Biochemist: The site on this UPF0250 protein, CMP07_13270 from Gammaproteobacteria, mixes greasy side chains with charged ones. How does a nanobody cover such a surface without stranding charges away from water?

The target sequence is: MNIKLDTEGALEFPCRYPVKAMTHARERALDQVITAIANQGADPDRASVTVRPSRNGRFQSITVEVHAQSRTQLESVYSSLRALDVVVMTL

The starting nanobody is: QLQLVESGGGLVQAGGSLRLSCTASGSEYPMGWFRQGPGKEREFVAYISWSGGTTYYADSVKGRFTISRDNAKNTLYLQMNSLKSEDTAVYYCAADVLTPYYFSAVWGKGTRVTVSS

The two are predicted to dock like this:
């Protein structure tokens, strides 16, 4: 994953960005995460998805690359994820 | 700029206890503890909401570790009891906050816990 930054160290847009969230390990957690990202128009890349379960499998981390058109859009992605009951925290 | 500073790590014998602290320069975020053992990936340990009303624990520490926070002091705690050798790790404090330049959690530098058998 190559993230482009401007000379001030801020993200350049549009960009591909690896969004990561820790969730409860539920069957529909991934679908809810993907849907929340897609609802913000950020084009989640399903082929990029990595799911890493915790020991004993009650929690998991989900990483998915998104195509973000603007800072505001990426902020709305994070807000939408935090609103999901299945999401414990964004990482 | 939010900064997180962990303290309280050290060497302890199995069965012992330690209390970790994480001092934040800001406030009002959900927070958690994570750890990275030798040759292992960073793993979740415990979570606490801003209000302190919701907590979650990794199964490997449930019943032995207690997360708490003192919002008046901007400090997160992890009370670790009945320590085992598999708890040996660098422990990291994390805050779930967006900044203008970072869309991932803010992490501390870590504090090392070594549990001897």
């Amino acid at each position: 994953m190559n993230i482009k930054l401007d000379t001030e160290g801020a993200l350049e847009f549009p960009c591909r960005y690896p969004v990561k969230a820790m969730t409860h390990a539920r069957e529909r957690a991934l679908d809810q995460v993907i849907t929340a990202i897609a609802n913000q128009g950020a084009d989640p890349d399903r082929a990029s998805v990595t799911v890493r379960p915790s020991r004993n499998g009650r929690f998991q981390s989900i990483t998915v690359e998104v195509h973000a058109q603007s800072r505001t859009q990426l902020e709305s992605v994070y807000s939408s994820l935090r609103a999901l009951d299945v999401v414990v925290m964004t990482l | 700029q939010l900064q997180l500073v962990e303290s309280g790590g050290g060497l302890v014998q199995a069965g012992g206890s330690l209390r970790l602290s994480c001092t934040a320069s800001g406030s009002e975020y959900p927070m958690g503890w994570f750890r990275q053992g030798p040759g292992k990936e960073r793993e979740f340990v415990a979570y606490i909401s801003w209000s302190g009303g919701t907590t979650y624990y990794a199964d490997s520490v449930k019943g032995r570790f207690t997360i708490s926070r003192d919002n008046a002091k901007n400090t997160l705690y992890l009370q670790m009891n009945s320590l085992k050798s598999e708890d040996t790790a660098v422990y990291y404090c994390a805050a779930d906050v967006l900044t203008p330049y970072y869309f991932s959690a803010v992490w501390g530098k870590g504090t090392r816990v070594t549990v001897s058998s």

Structural biologist: We can compare replacements, each made on the best design so far. All structures and outcomes here are computed, with nothing measured at the bench. Numbering runs sequentially along each chain, without an antibody scheme.

Biochemist: In the first round, does S104G in the nanobody leave binding intact?

Structural biologist: Yes, and predicted binding improves, so it is carried forward. Serine only grazes target Y17 and L91, and glycine grazes target Y78 and L91. Binder F103 even loses a backbone hydrogen bond to target Y78. The contacts don't explain the gain, though glycine's flexibility may help the loop settle.

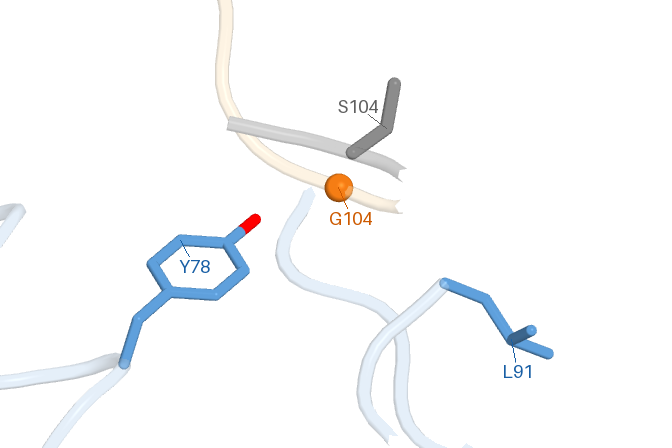
S104G is shown near target Y78 and L91, with the old side chain gray, the new residue orange and target residues blue. Each close-up shows one of several predicted models, with close polar atoms joined by dashes; the text counts only contacts that most of the models share.

Biochemist: Estimate whether A95W/F103W improves, impairs or maintains binding.

Structural biologist: It likely impairs it severely. Binder A95 has no steady contact, but F103 nestles among target L11, Y17, R71, L74, E75 and Y78. With both tryptophans, no reliable complex emerges. Either might be too bulky for its surroundings.

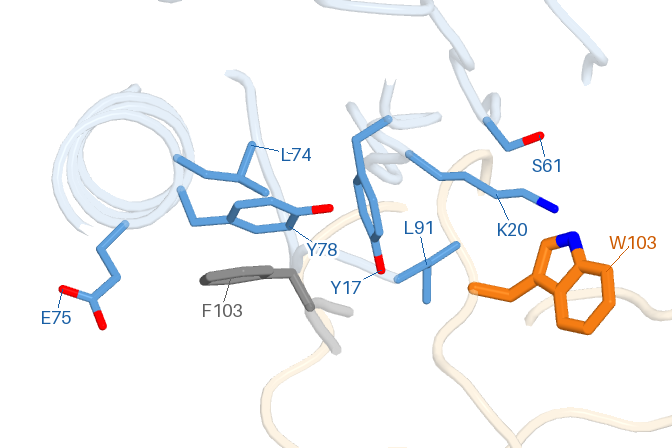
F103W is overlaid on the earlier pose, near target Y17, L74, E75 and Y78.

Biochemist: Would L98W/G104Y help or hurt the interaction?

Structural biologist: Hurt, and badly, in the prediction. Binder L98 rests against target E75, Y78 and R82, while G104 hardly reaches the surface. The variant cannot be placed with confidence, perhaps because two large rings crowd the loop.

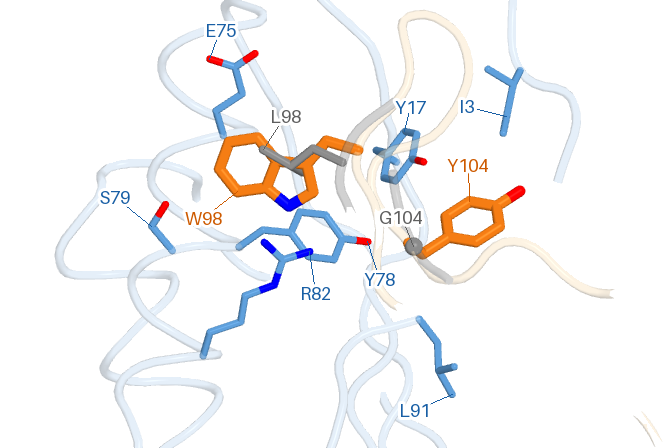
L98W/G104Y is shown with target E75, Y78, R82 and L91.

Biochemist: Does F103G help or hurt?

Structural biologist: It is predicted to hurt greatly. Glycine removes the ring lying among target L11, Y17, L74 and Y78, and no convincing bound arrangement remains. This lone replacement suggests that the ring is a hydrophobic anchor, although glycine could also loosen the loop.

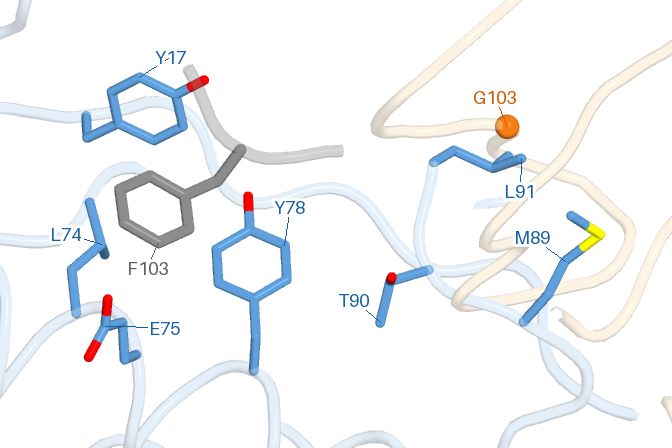
F103G is overlaid on the earlier pose, beside target Y17, L74, E75 and Y78.

Biochemist: Would S49A/A105S be a stronger or a weaker candidate?

Structural biologist: Much weaker, the modelling suggests. Binder S49 has no lasting contact, whereas A105 touches target L91, and the variant's placement is uncertain. A hydroxyl may suit that leucine poorly, but the change at 49 could also disturb the nanobody itself.

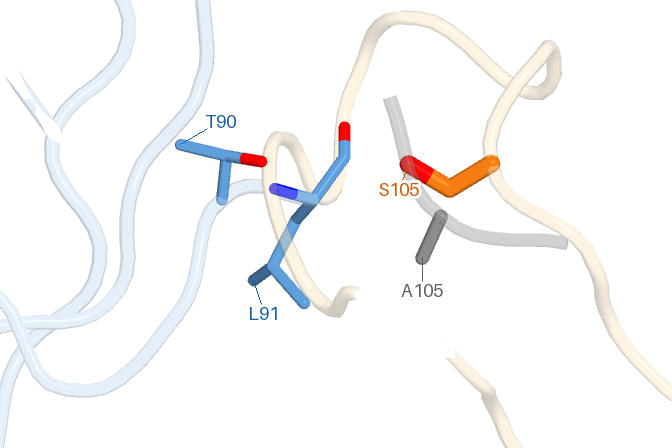
A105S is overlaid on the earlier pose, next to target T90 and L91.

Biochemist: How would you describe the impact of D96G/Y101G?

Structural biologist: Strongly negative, most likely. Binder D96 forms a salt bridge with target R82 and hydrogen bonds with target T90, including its backbone. Binder Y101 merely skims the target loop around G9. With both side chains gone, no dependable complex appears. I suspect the aspartate, but this pair cannot establish that.

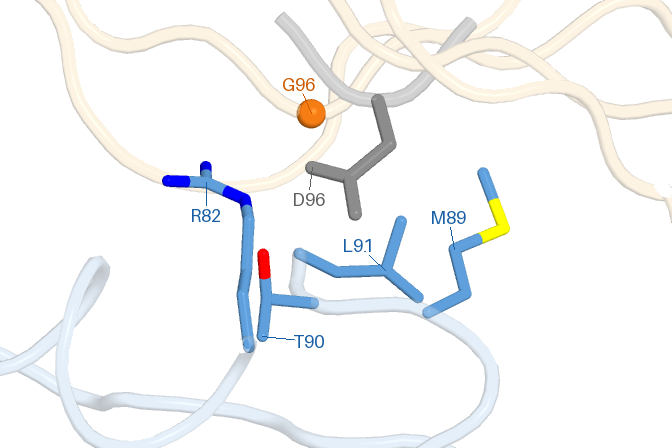
D96G is shown with target R82, M89, T90 and L91.

Biochemist: Does W50S/P100S leave binding intact?

Structural biologist: Yes, and modelled binding improves, so both join S104G. Binder position 50 has no steady contact before or after, and position 100 keeps its backbone hydrogen bond to target R71. These unchanged contacts offer no explanation, and neither replacement can take sole credit.

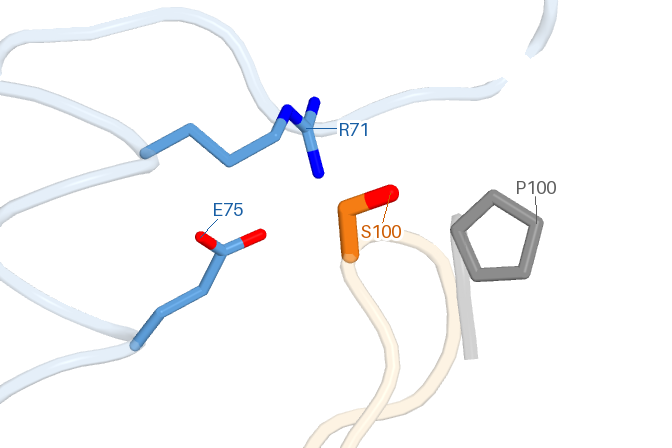
P100S is shown beside target R71 and E75.

Biochemist: What is your estimate for D96E?

Structural biologist: It likely impairs binding sharply. Glutamate keeps the salt bridge to target R82 and a hydrogen bond to T90, but loses the bond to T90's backbone. Binder W107 also leaves target L91, while binder T99 gains a backbone hydrogen bond to target R71. Charge alone seems insufficient: one extra methylene may misplace the carboxylate.

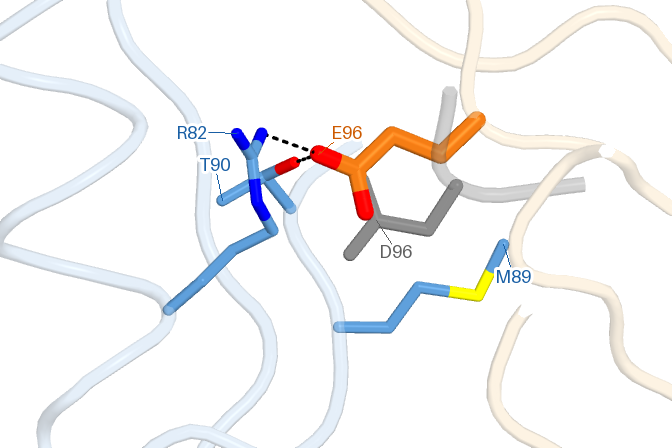
D96E is shown with target R82, M89 and T90.

Biochemist: Would A94Y help or hurt the interaction?

Structural biologist: Hurt considerably, by prediction. Tyrosine presses against target M89, which alanine scarcely reaches, but binder D96 loses its contact with that methionine and binder F34 loses target M22. The ring may gain its own contact by displacing others.

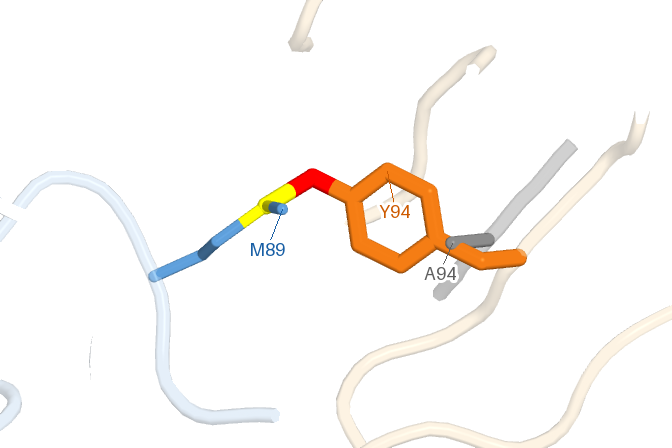
A94Y is shown beside target M89.

Biochemist: Does Y56L/L98T help or hurt?

Structural biologist: It helps predicted binding, and both are carried forward. Leucine at 56 covers target H24, F59 and V88 just as tyrosine does, so a ring seems unnecessary there. At 98, leucine's packing, by now against target S79, gives way to a threonine hydrogen bond with target R82. That polar pairing may contribute, though the two replacements aren't separated.

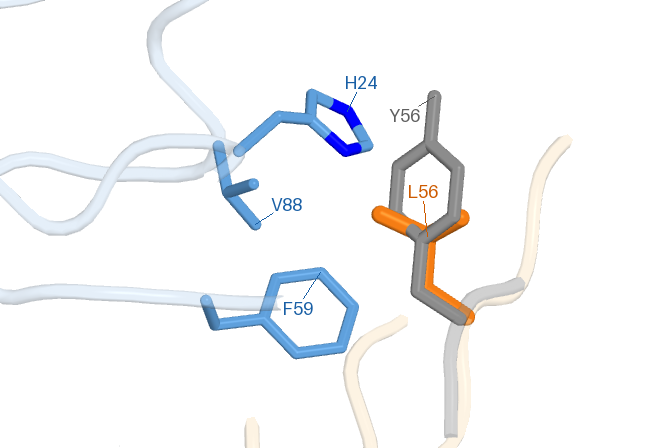
Y56L is shown with target H24, F59 and V88.

Biochemist: Would D96K/F103Y be a stronger or a weaker candidate?

Structural biologist: Far weaker, it seems, with no trustworthy complex predicted. Lysine puts a positive charge where aspartate pairs with target R82, and tyrosine adds a hydroxyl to the ring lodged by target L11 and L74. Repulsion or a buried polar group could be responsible.

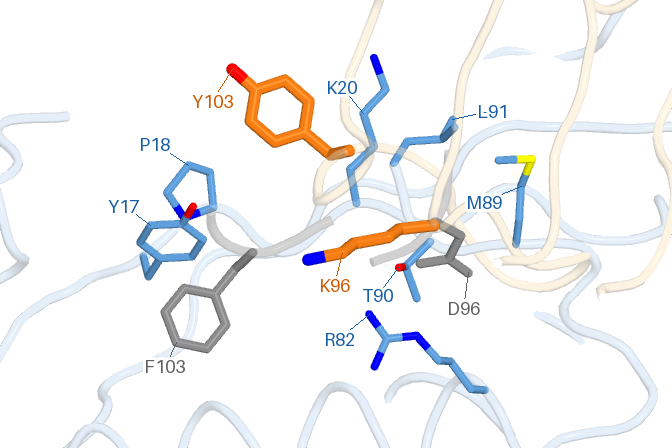
D96K/F103Y is overlaid on the earlier pose, near target Y17, R82 and T90.

Biochemist: What is the impact of Y101M/F103I?

Structural biologist: Negative, most likely. Methionine gives up tyrosine's packing against target G9. Isoleucine retains target R71, L74 and Y78, but no longer packs against L11, Y17 or E75. Its new backbone hydrogen bond to target Y17 apparently doesn't compensate, nor do added contacts from binder T98 and T99. A smaller hydrophobe may fill this pocket only partly.

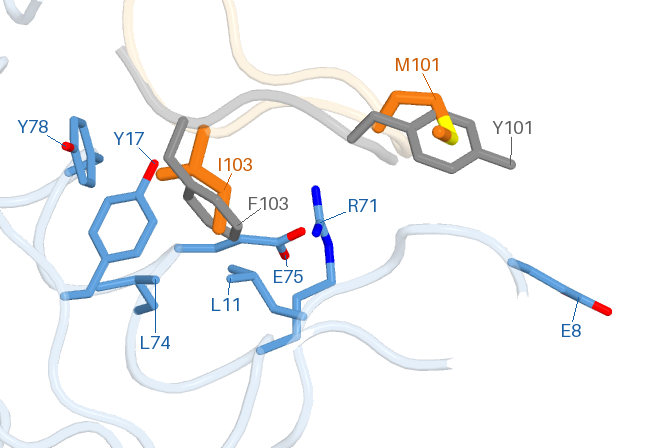
Y101M/F103I is shown with target E8, L11, Y17, R71, L74 and Y78.

Biochemist: Does D96F/T98P leave binding intact?

Structural biologist: No, predicted binding deteriorates greatly. Binder D96 and T98 both make polar contacts with target R82, and neither new side chain can reproduce those bonds. Proline may also constrain the loop, but the modelled complex is too uncertain to tell.

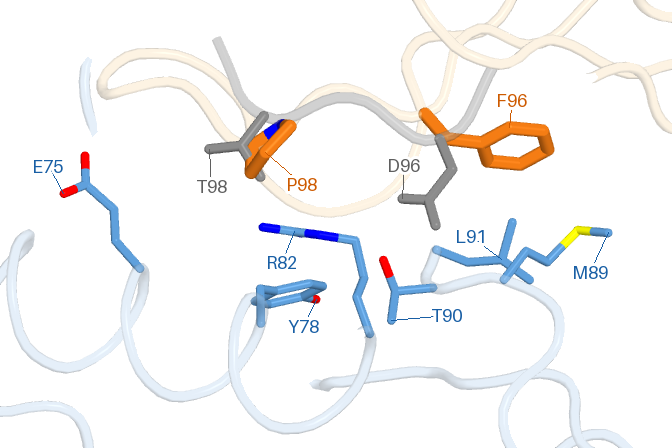
D96F/T98P is shown with target Y78, R82, M89 and T90.

Biochemist: Estimate the effect of D96W/V97S.

Structural biologist: It likely impairs binding heavily. Binder V97 only brushes target R82, whereas D96 links that arginine with target T90. The variant finds no clear seat, plausibly for want of the carboxylate, though serine's share is unknown.

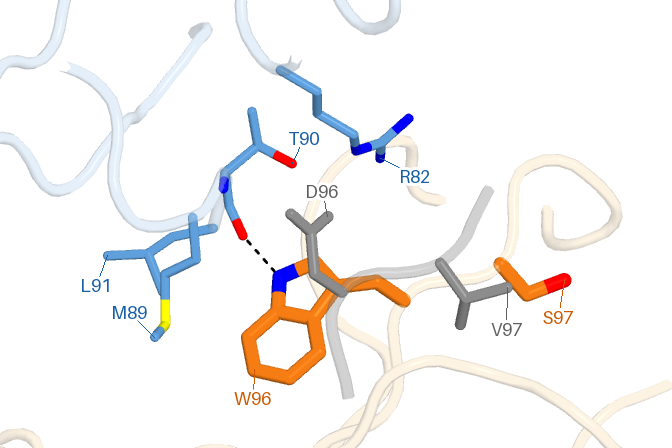
D96W/V97S is shown near target R82, M89, T90 and L91.

Biochemist: Would T98L/Y101R help or hurt?

Structural biologist: It is expected to hurt. Leucine trades threonine's hydrogen bond to target R82 for packing against target Y78 and R82. Arginine only skims target G9, L11 and R71, where tyrosine rests on G9. This fits a preference for threonine at 98 without proving one.

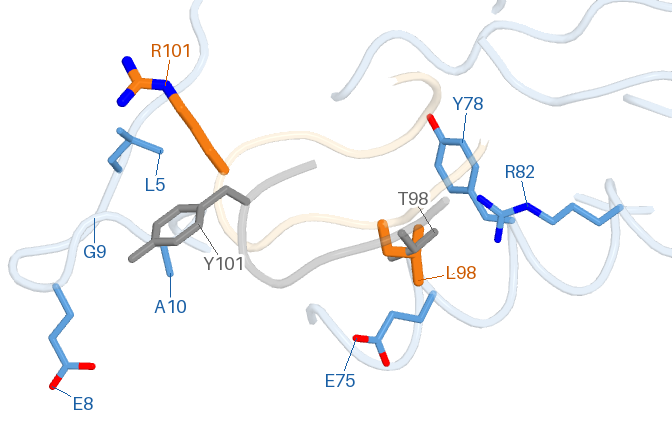
T98L/Y101R is shown with target G9, Y78 and R82.

Biochemist: Does D96W alone help or hurt?

Structural biologist: It hurts predicted binding severely. Even with binder V97 retained, no credible complex forms, so this replacement is enough to do the damage. A bulky indole presumably cannot stand in for aspartate's bonds to target R82 and T90.

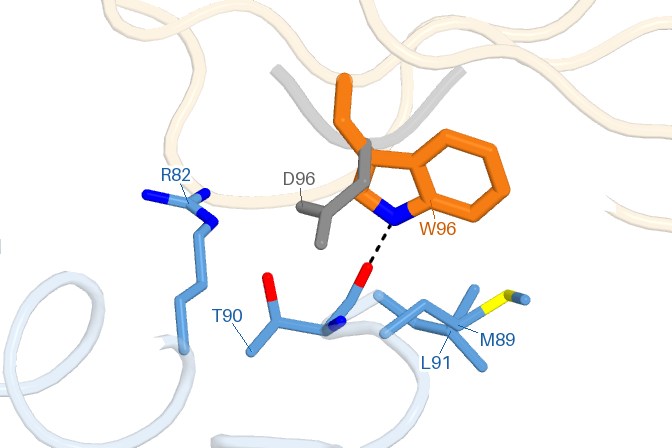
D96W is shown beside target R82, M89, T90 and L91.

Biochemist: Would F103R/G104R be a stronger or a weaker candidate?

Structural biologist: Much weaker, as modelled. Binder F103 occupies a largely nonpolar pocket bordered by target R71, and G104 lightly touches target Y78, T90 and L91. Two arginines could bring both crowding and repulsion, though their positions cannot be assigned reliably.

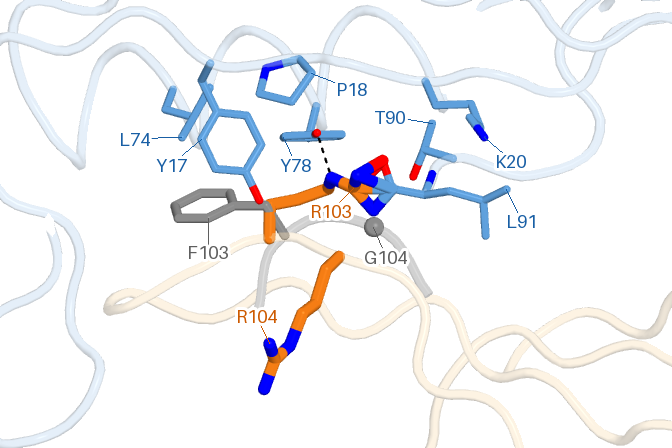
F103R/G104R is shown with target Y17, L74, Y78 and L91.

Biochemist: How would you describe the impact of Y47M/A95K?

Structural biologist: Very negative, most likely. Binder Y47 covers target V88 and M89, while methionine keeps only V88. Lysine just reaches target M89, where alanine has no steady contact. Binder E41 also stops packing against target R52, although binder T99 gains a backbone hydrogen bond to target R71. Lost coverage or a charge beside this greasy patch could explain the decline.

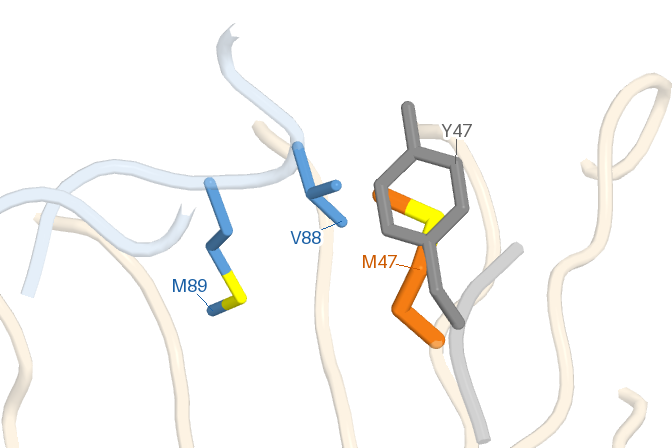
Y47M is shown next to target V88 and M89.

Biochemist: Which design ranks best overall?

Structural biologist: The one carrying W50S/Y56L/L98T/P100S/S104G. Its predicted binding is far better than the starting design's, and its interface is modelled with confidence.

Its sequence is: QLQLVESGGGLVQAGGSLRLSCTASGSEYPMGWFRQGPGKEREFVAYISSSGGTTLYADSVKGRFTISRDNAKNTLYLQMNSLKSEDTAVYYCAADVTTSYYFGAVWGKGTRVTVSS

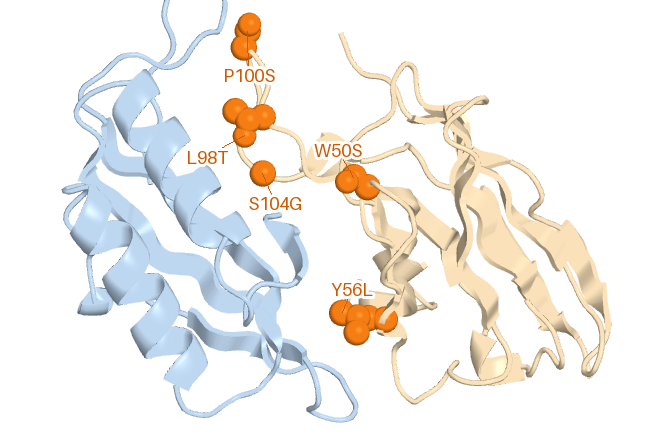
The final complex shows the target in pale blue and the binder in pale orange, with side chains that differ from the start as orange spheres.

Biochemist: So what does this target want from a binder?

Structural biologist: The predictions favor two anchors, each supported by single replacements. One is aspartate at binder position 96, with the charge and reach to engage target R82 and T90. The other is phenylalanine at 103, filling the pocket around target L11, Y17, L74 and Y78.

Around them, binder F34, F44, Y47 and L56 cover the patch formed by target M22, F59, V88 and M89, while binder A105 and W107 meet target L91. Binder E41, E43 and D59 pair with target R52, R55 and R58, though those acids are never varied here.

The predictions also favor glycine at 104 and, with evidence only from pairs, serines at 50 and 100, leucine at 56 and threonine at 98. They argue against lengthening or removing the acid at 96, stripping the ring from 103 or adding bulk at 94, and more tentatively against large or positive side chains at 95 and 104.